Designing a minibinder against a ketosteroid isomerase-related protein

The target is a ketosteroid isomerase-related protein from Haladaptatus.

Target sequence: MNSEVVVRGYYDAIDAHDYETFEGLLTPDVVHERPDRTIEGRETLVTFMRDDRPNKQTTHEISEVAENGAKAVVEGRLLDSDGEQLFAFEDEFSIADGRIAKIRTRTR

Starting binder: SSEEDEREFEEQKAEYAEELREALAGDEEEFEQIMRSLKNAKFLKADAIVDEVLARKSGRSRERVERAFDPLESLLAGRYL

Structure prediction before any mutation:
């Protein structure tokens, strides 16, 4: 499965609240570096996305995916439930064996 | 731990907010509007207010506002991703 399919699946699973699919996209030792904290481990990341986000009624709108081998850089914006932009973001993904091993997230 | 992460988040937020208040000395009404916007997840509104303030500043004053606001906004918005 190419990197673009995997990373688009990541956002689709989050937005659909499909945490079983989301979990399957991650390596067991995934690391998510984000502006507010670093999350280590698949179980911890799934728990954060399922339970701890301040607003889970959002949509990741992707404007660009630039992939090169096992890496992908995504640019997008997060929309609220009314479809209004909260902010823009960039994610850098590292893929290992068809699963996400590292995510580095920043706001734009 | 989750408790430790939340404590660090709150400490960083307080530090950046204090730095922003100081950078906006003389623009206290704008500081309050920015913080209210960030609290309500109106990040584009906060951006717009900052842009209006920066339009009146140059050099080090401009840089000081940017150095305080950008990390604060990133920190607060990051929880949503």
């Amino acid at each position: 499965m190419n990197s673009e399919v995997v990373v688009r699946g990541y956002y689709d699973a989050i937005d659909a609240h499909d945490y079983e699919t989301f979990e399957g996209l991650l390596t067991p030792d995934v690391v998510h570096e984000r502006p507010d904290r670093t999350i280590e481990g698949r179980e911890t990341l799934v728990t954060f996305m399922r339970d701890d986000r301040p607003n889970k009624q959002t949509t990741h709108e992707i404007s660009e995916v630039a992939e090169n081998g096992a890496k992908a850089v995504v640019e997008g914006r997060l929309l609220d439930s009314d479809g209004e932009q909260l902010f823009a973001f960039e994610d850098e993904f590292s893929i290992a064996d068809g699963r996400i091993a590292k995510i580095r997230t920043r706001t734009r | 731990s989750s408790e430790e992460d939340e404590r660090e988040f709150e400490e960083q937020k307080a530090e950046y907010a204090e730095e922003l208040r100081e950078a906006l000395a003389g623009d206290e009404e704008e500081f309050e509007q920015i913080m209210r916007s960030l609290k309500n997840a109106k990040f584009l509104k906060a951006d717009a207010i900052v842009d209006e303030v920066l339009a009146r500043k140059s050099g080090r004053s401009r840089e000081r506002v940017e150095r305080a606001f950008d990390p604060l906004e990133s920190l607060l918005a990051g929880r949503y991703l």

All structures and binding effects here come from computation rather than measurement.

The starting binder is our first incumbent, the design each candidate is built from and compared with. Its loop residue Ala41 grazes target Leu86, and Gly78, in helix 4, makes a backbone hydrogen bond to target Arg34. Is A41L/G78F a better binder, a worse one, or equivalent?

Result: Predicted to be far worse. The model finds no reliable bound arrangement. A ring may not fit where glycine approaches the target so closely, but either swap could be responsible.

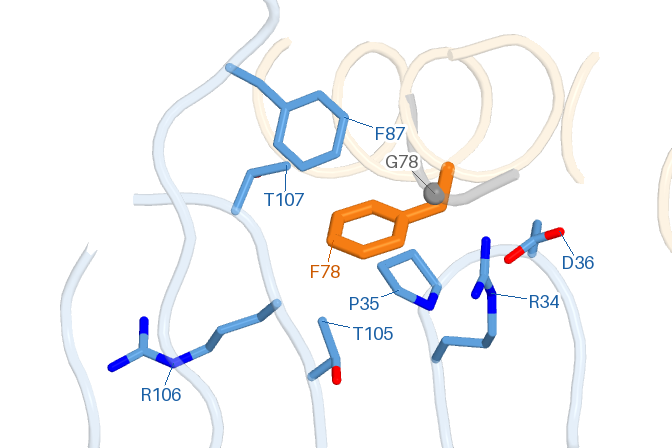
G78F near target Arg34, Pro35 and Phe87, with the old side chain gray, the new one orange and target residues blue. In every panel, a dashed line is a polar contact in that particular model; only those that persist from model to model count as bonds in the text.

The binder's last residue, Leu81, rests against target Leu78, Phe87, Phe89 and Thr105, and its backbone hydrogen-bonds to Arg34. Does L81Y help, hurt, or stay neutral?

Result: It hurts the prediction badly. Tyrosine reaches target His32 and His60 and hydrogen-bonds to Asp91, but loses Leu78, Phe87 and the backbone bond. The new polar contact apparently cannot repay the lost hydrophobic fit.

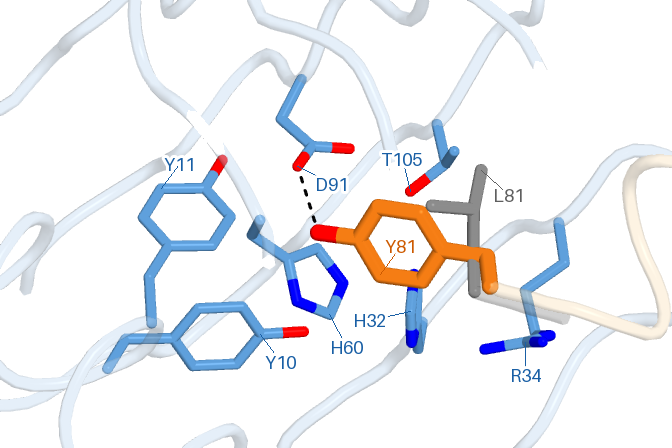
L81Y among target His32, Arg34, His60, Asp91 and Thr105.

Binder Ser74, in helix 4, hydrogen-bonds to target Thr107, while Ala41 skims Leu86. What is A41Y/S74Y likely to do to binding?

Result: Likely diminish it greatly. No dependable complex emerges. Large rings replacing small side chains may crowd the interface, though we cannot separate their effects.

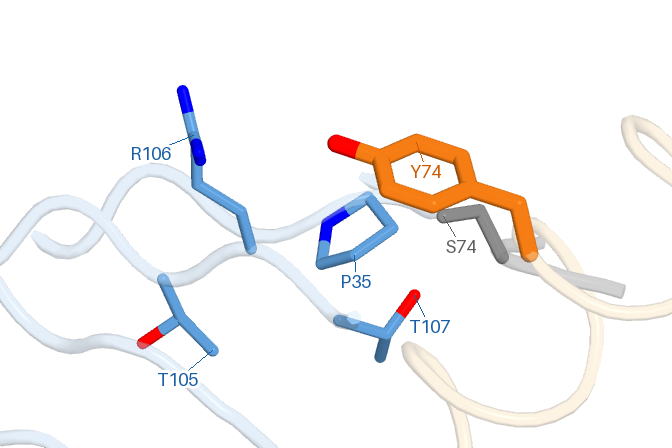
S74Y near target Pro35 and Thr107.

In helix 1, binder Glu6 forms a salt bridge with target Arg37. How does E6Q compare with the incumbent?

Result: A worse binder, by prediction. The uncharged glutamine makes no lasting contact. Binder Asp5 takes over the salt bridge, and Phe9 leaves target Asp36, so the swap may shift how helix 1 sits.

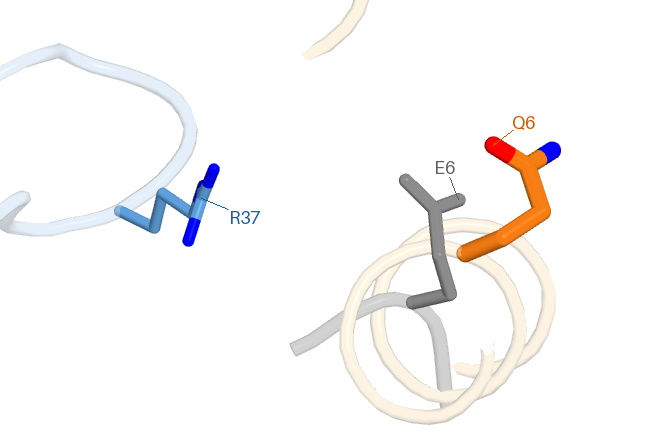
E6Q beside target Arg37.

Further along helix 1, binder Phe9 lies against target Asp36. How would you rate F9Y?

Result: Neutral in the model. Tyrosine keeps the same contact, and its added hydroxyl seems to find nothing useful to do.

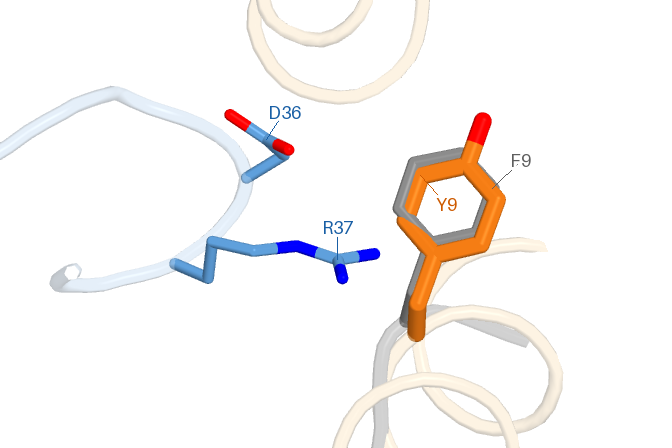
F9Y beside target Asp36 and Arg37.

Binder Leu75 also meets target Asp36, from helix 4. What should we expect from L75F?

Result: Likely no real change in binding. Phenylalanine still touches Asp36, suggesting room for either hydrophobic side chain. The salt bridge to target Arg37 passes from binder Glu6 to Asp5, and binder Arg79 is no longer close to that like charge, with no net benefit.

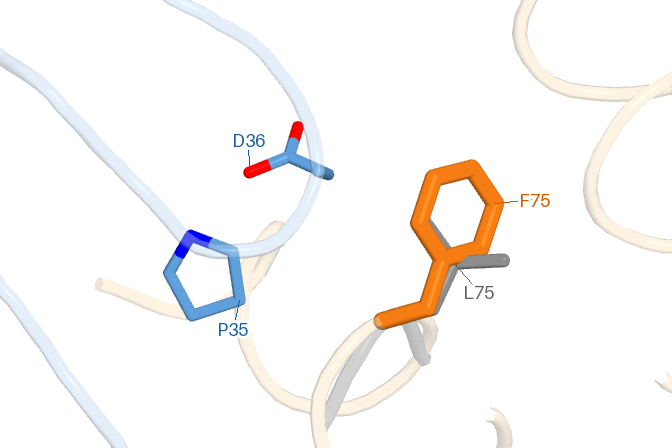
L75F near target Pro35 and Asp36.

At the end of helix 4, binder Tyr80 contacts target Pro54, Asn55 and Phe87. Is Y80M better, worse, or equivalent?

Result: Predicted to be worse. Methionine retains only Phe87, and binder Leu81 loses its backbone bond to Arg34. The broad ring probably spans this surface and steadies the binder's tail in a way a flexible chain cannot.

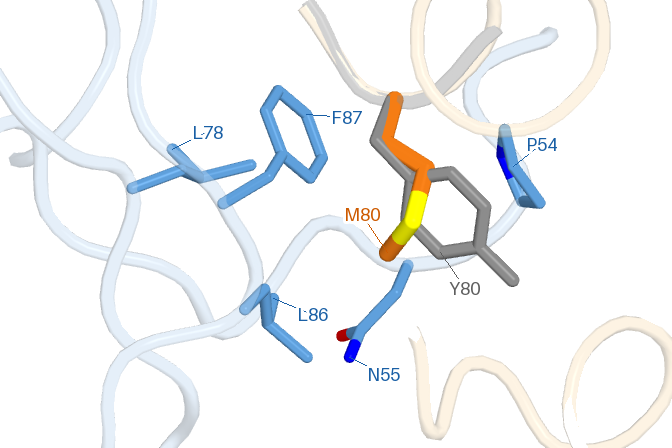
Y80M near target Pro54, Asn55 and Phe87.

Binder Asp5, in helix 1, only brushes target Arg37, and Glu73, in helix 4, has no consistent partner on the target. Does D5A/E73A help, hurt, or leave things alone?

Result: It helps the prediction, and this candidate becomes the incumbent. Ala5 settles against Arg37, while Ala73 stays out of contact. Alanine favors helices, and shedding negative charge may suit this acidic target, but neither swap can be credited alone.

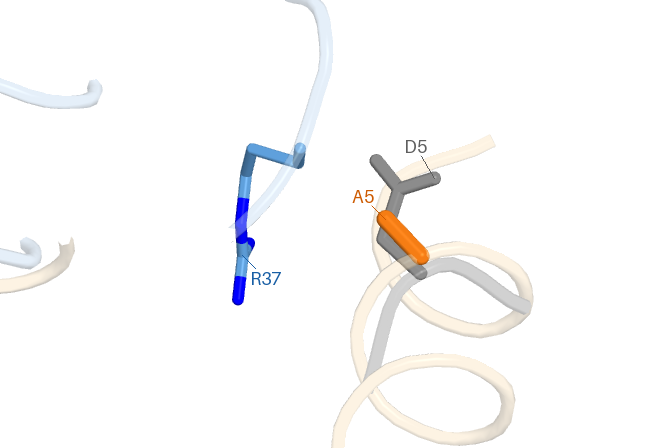
D5A beside target Arg37.

In helix 3, binder Phe43 leans on target Leu86 and Phe87, and Leu44 on Gln85. What is F43L/L44K likely to do?

Result: Likely diminish binding sharply. Leu43 keeps Phe87 and makes a backbone hydrogen bond with Leu86, and binder Ala41 gains Phe87, but Lys44 holds no contact. Losing hydrophobic surface is a plausible cause, whichever swap matters more.

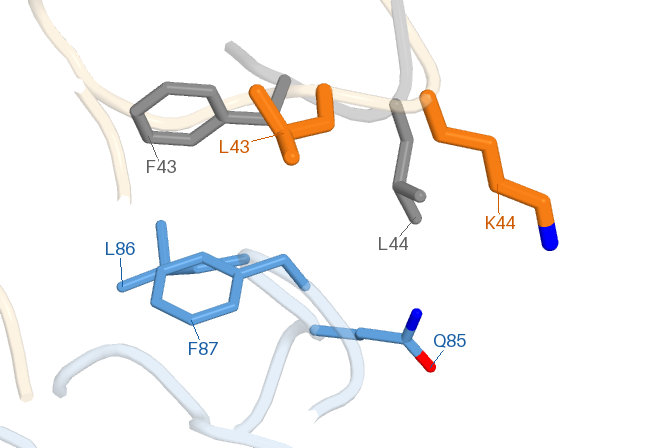
F43L/L44K beside target Gln85, Leu86 and Phe87.

Return to binder Ser74 and its hydrogen bond with target Thr107. Does S74Q make a better binder, a worse one, or an equivalent one?

Result: A worse one, as modelled. Glutamine merely grazes Pro35 and Thr107, and the bond is gone, although binder Ala77 now touches Thr107. Serine's short reach seems to match the gap, which would also fit the earlier candidate carrying tyrosine here.

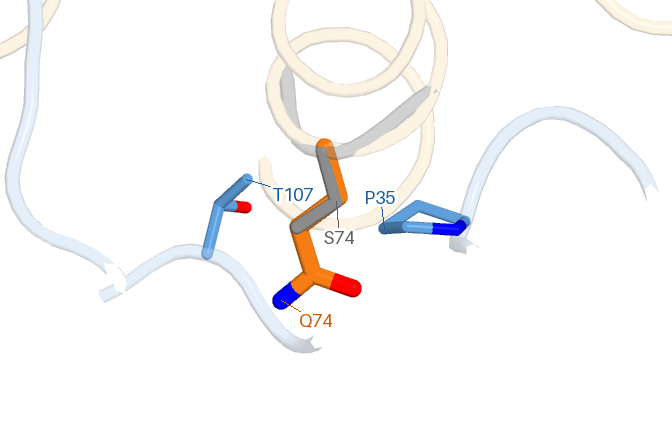
S74Q near target Pro35 and Thr107.

Binder Ala77, in helix 4, touches target Phe87, and Leu81 nestles among Leu78, Phe87, Phe89 and Thr105. How would you rate A77I/L81I?

Result: It hurts predicted binding severely. Ile77 adds Thr107, while Ile81 moves toward Arg34 and Pro35, making the backbone bond to Arg34 but leaving Leu78 and Phe89. Binder Ser74 loses its hydrogen bond, Phe43 leaves Leu86, and Arg79 leaves Asp36. Branching next to the backbone, at either position, may disturb the whole fit.

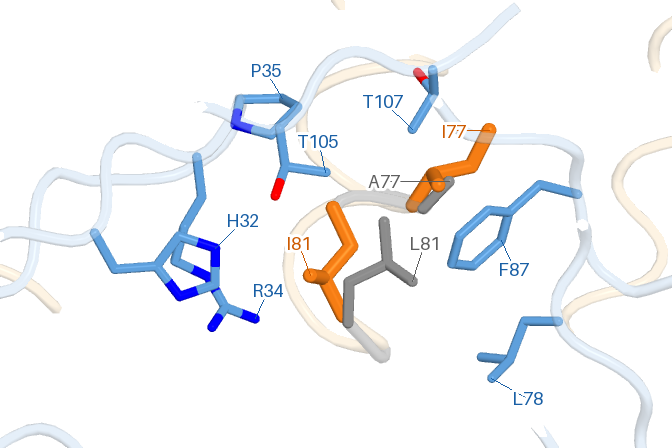
A77I/L81I among target Arg34, Pro35, Leu78, Phe87, Thr105 and Thr107.

Stay with binder Ala77, lying against target Phe87. What is A77Q likely to do to binding?

Result: Likely enhance it, and we have a new incumbent. Glutamine keeps Phe87 and also touches and hydrogen-bonds to Thr107. Its methylene groups can presumably lie along the ring while its amide reaches the threonine, a bond neither alanine's nor isoleucine's side chain can offer.

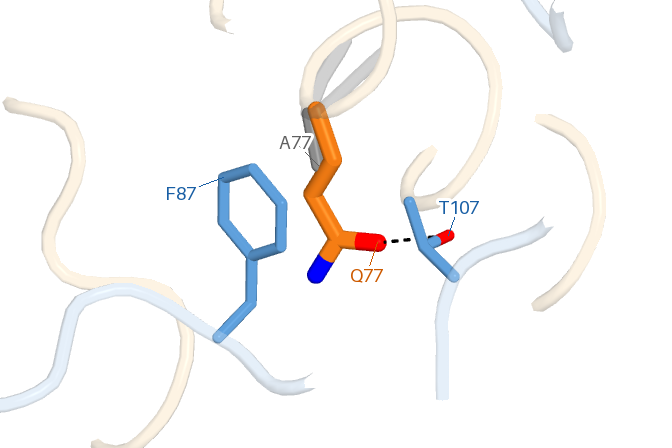
A77Q beside target Phe87 and Thr107.

Binder Ala41 sits in its loop, just brushing target Leu86. Is A41V better, worse, or equivalent?

Result: Far worse, the model predicts. Valine makes no stable contact with the target, so contacts do little to explain the drop. Since leucine and tyrosine here also appeared in much poorer candidates, the loop may need a small residue to hold its shape.

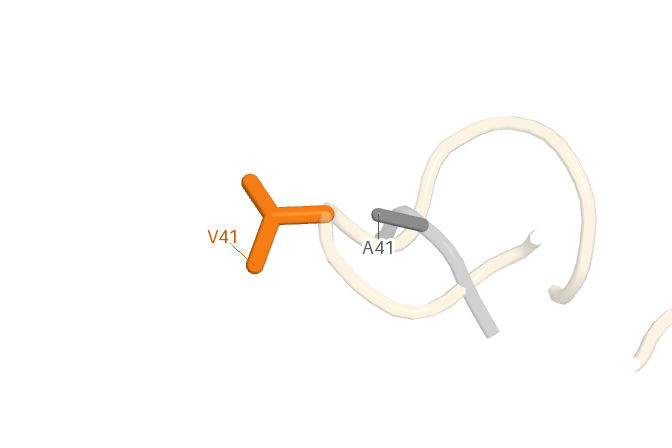
A41V, with the old binder laid onto the new pose and no target residue near enough to draw.

Consider again binder Glu6 and its salt bridge to target Arg37. Does E6N help, hurt, or stay neutral?

Result: Neutral, by prediction, so the incumbent stands. Asparagine hydrogen-bonds to Arg37, and binder Arg79 gains a hydrogen bond to the backbone of target Asp52. Keeping a polar link to Arg37, which glutamine did not, may matter more than the charge itself.

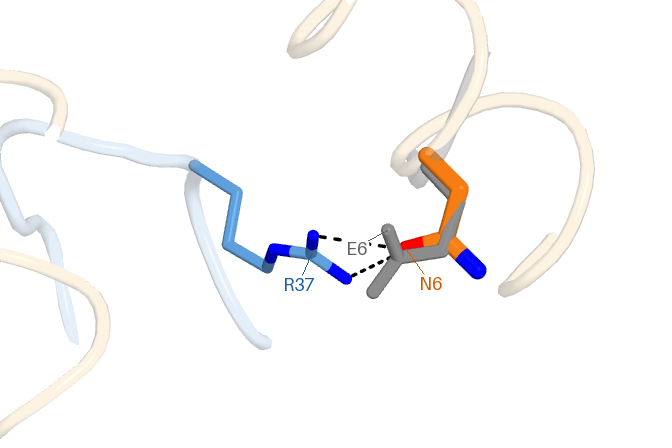
E6N beside target Arg37.

Binder Glu6 pairs with target Arg37, and Leu44 rests on Gln85. What should we expect from E6L/L44K?

Result: Likely weaker binding. Leu6 loses Arg37, and Lys44 only skims Gln85. Binder Arg79 bonds to the Asp52 backbone and moves clear of Arg37, but that apparently does not compensate. Either swap could carry the cost.

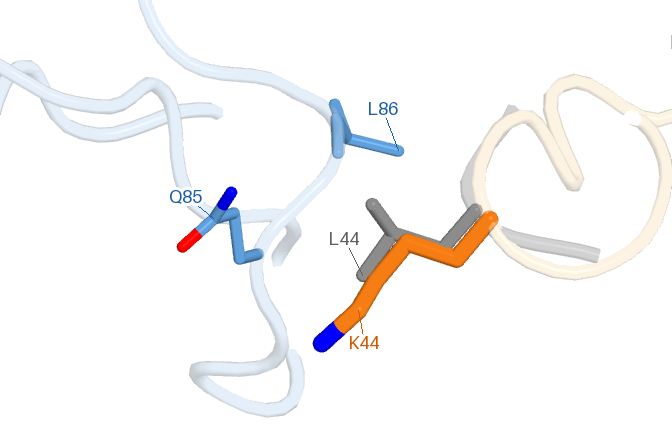
L44K near target Gln85 and Leu86.

Binder Met35, in helix 2, has no regular contact with the target. Is M35E better, worse, or equivalent?

Result: A better binder in the prediction, and the new incumbent. Glu35 makes no lasting contact either. Instead, binder Asp47 and Asp70 form salt bridges with target Arg108, and Ala73 lies against it, while Leu81 loses Thr105. The effect appears indirect: the added negative charge, or a small shift of the helices, may favor engaging Arg108.

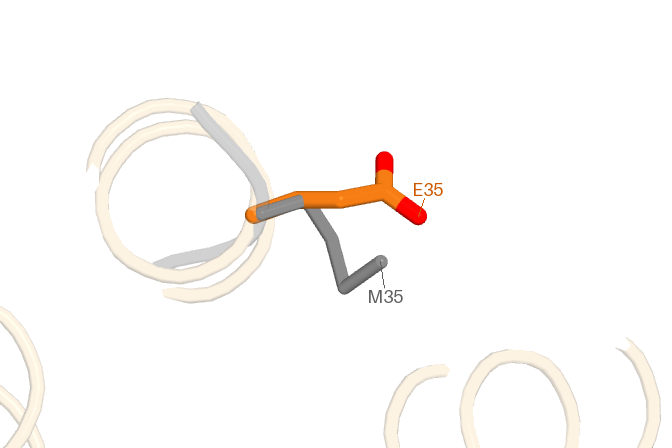
M35E, with no target residue near enough to draw.

This candidate is the best overall. It carries D5A/M35E/E73A/A77Q, has a confidently modelled interface, and is predicted to bind far better than the starting design.

Final binder: SSEEAEREFEEQKAEYAEELREALAGDEEEFEQIERSLKNAKFLKADAIVDEVLARKSGRSRERVERAFDPLASLLQGRYL

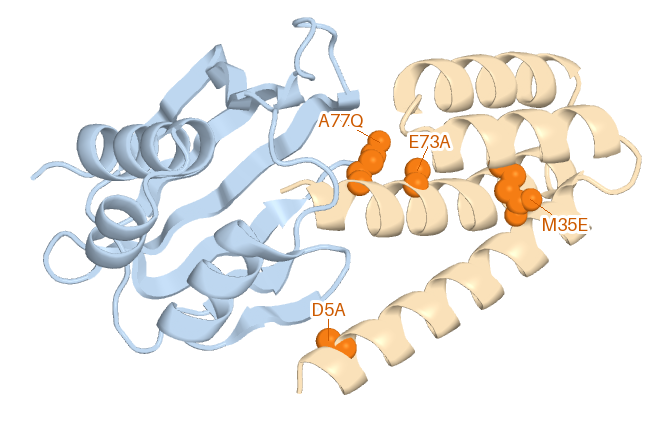
The final complex, with the target pale blue, the binder pale orange and the side chains changed from the start as orange spheres.

So what does this target want? The predictions favor a hydrophobic core around target Phe87, supplied mainly by the binder's helix 4 and tail. Leucine at binder position 81 reaches target Leu78 and Phe89, and an aromatic ring at 80 spans Pro54, Asn55 and Phe87. Phe43 and Leu44 cover the neighboring surface, while Gly78 and Leu81 offer backbone bonds to target Arg34, though the swaps at 43, 44 and 78 were never tested singly.

Around that core, the predictions favor polar side chains of matching length: serine at 74 and glutamine at 77 for target Thr107, and glutamate or asparagine at 6 for target Arg37. Binder Asp47 and Asp70 pair with target Arg108, an arrangement that appears with glutamate at 35. Positions 9 and 75, against target Asp36, tolerate the aromatic swaps tried but gain nothing.

The predictions argue against enlarging binder Ala41, lengthening Ser74, removing the ring at 80, replacing Leu81 with tyrosine, or leaving position 6 without a bond to target Arg37. More tentatively, since these swaps came only in pairs, they disfavor bulk at 78, leucine at 43, lysine at 44, and isoleucine at 77 or 81.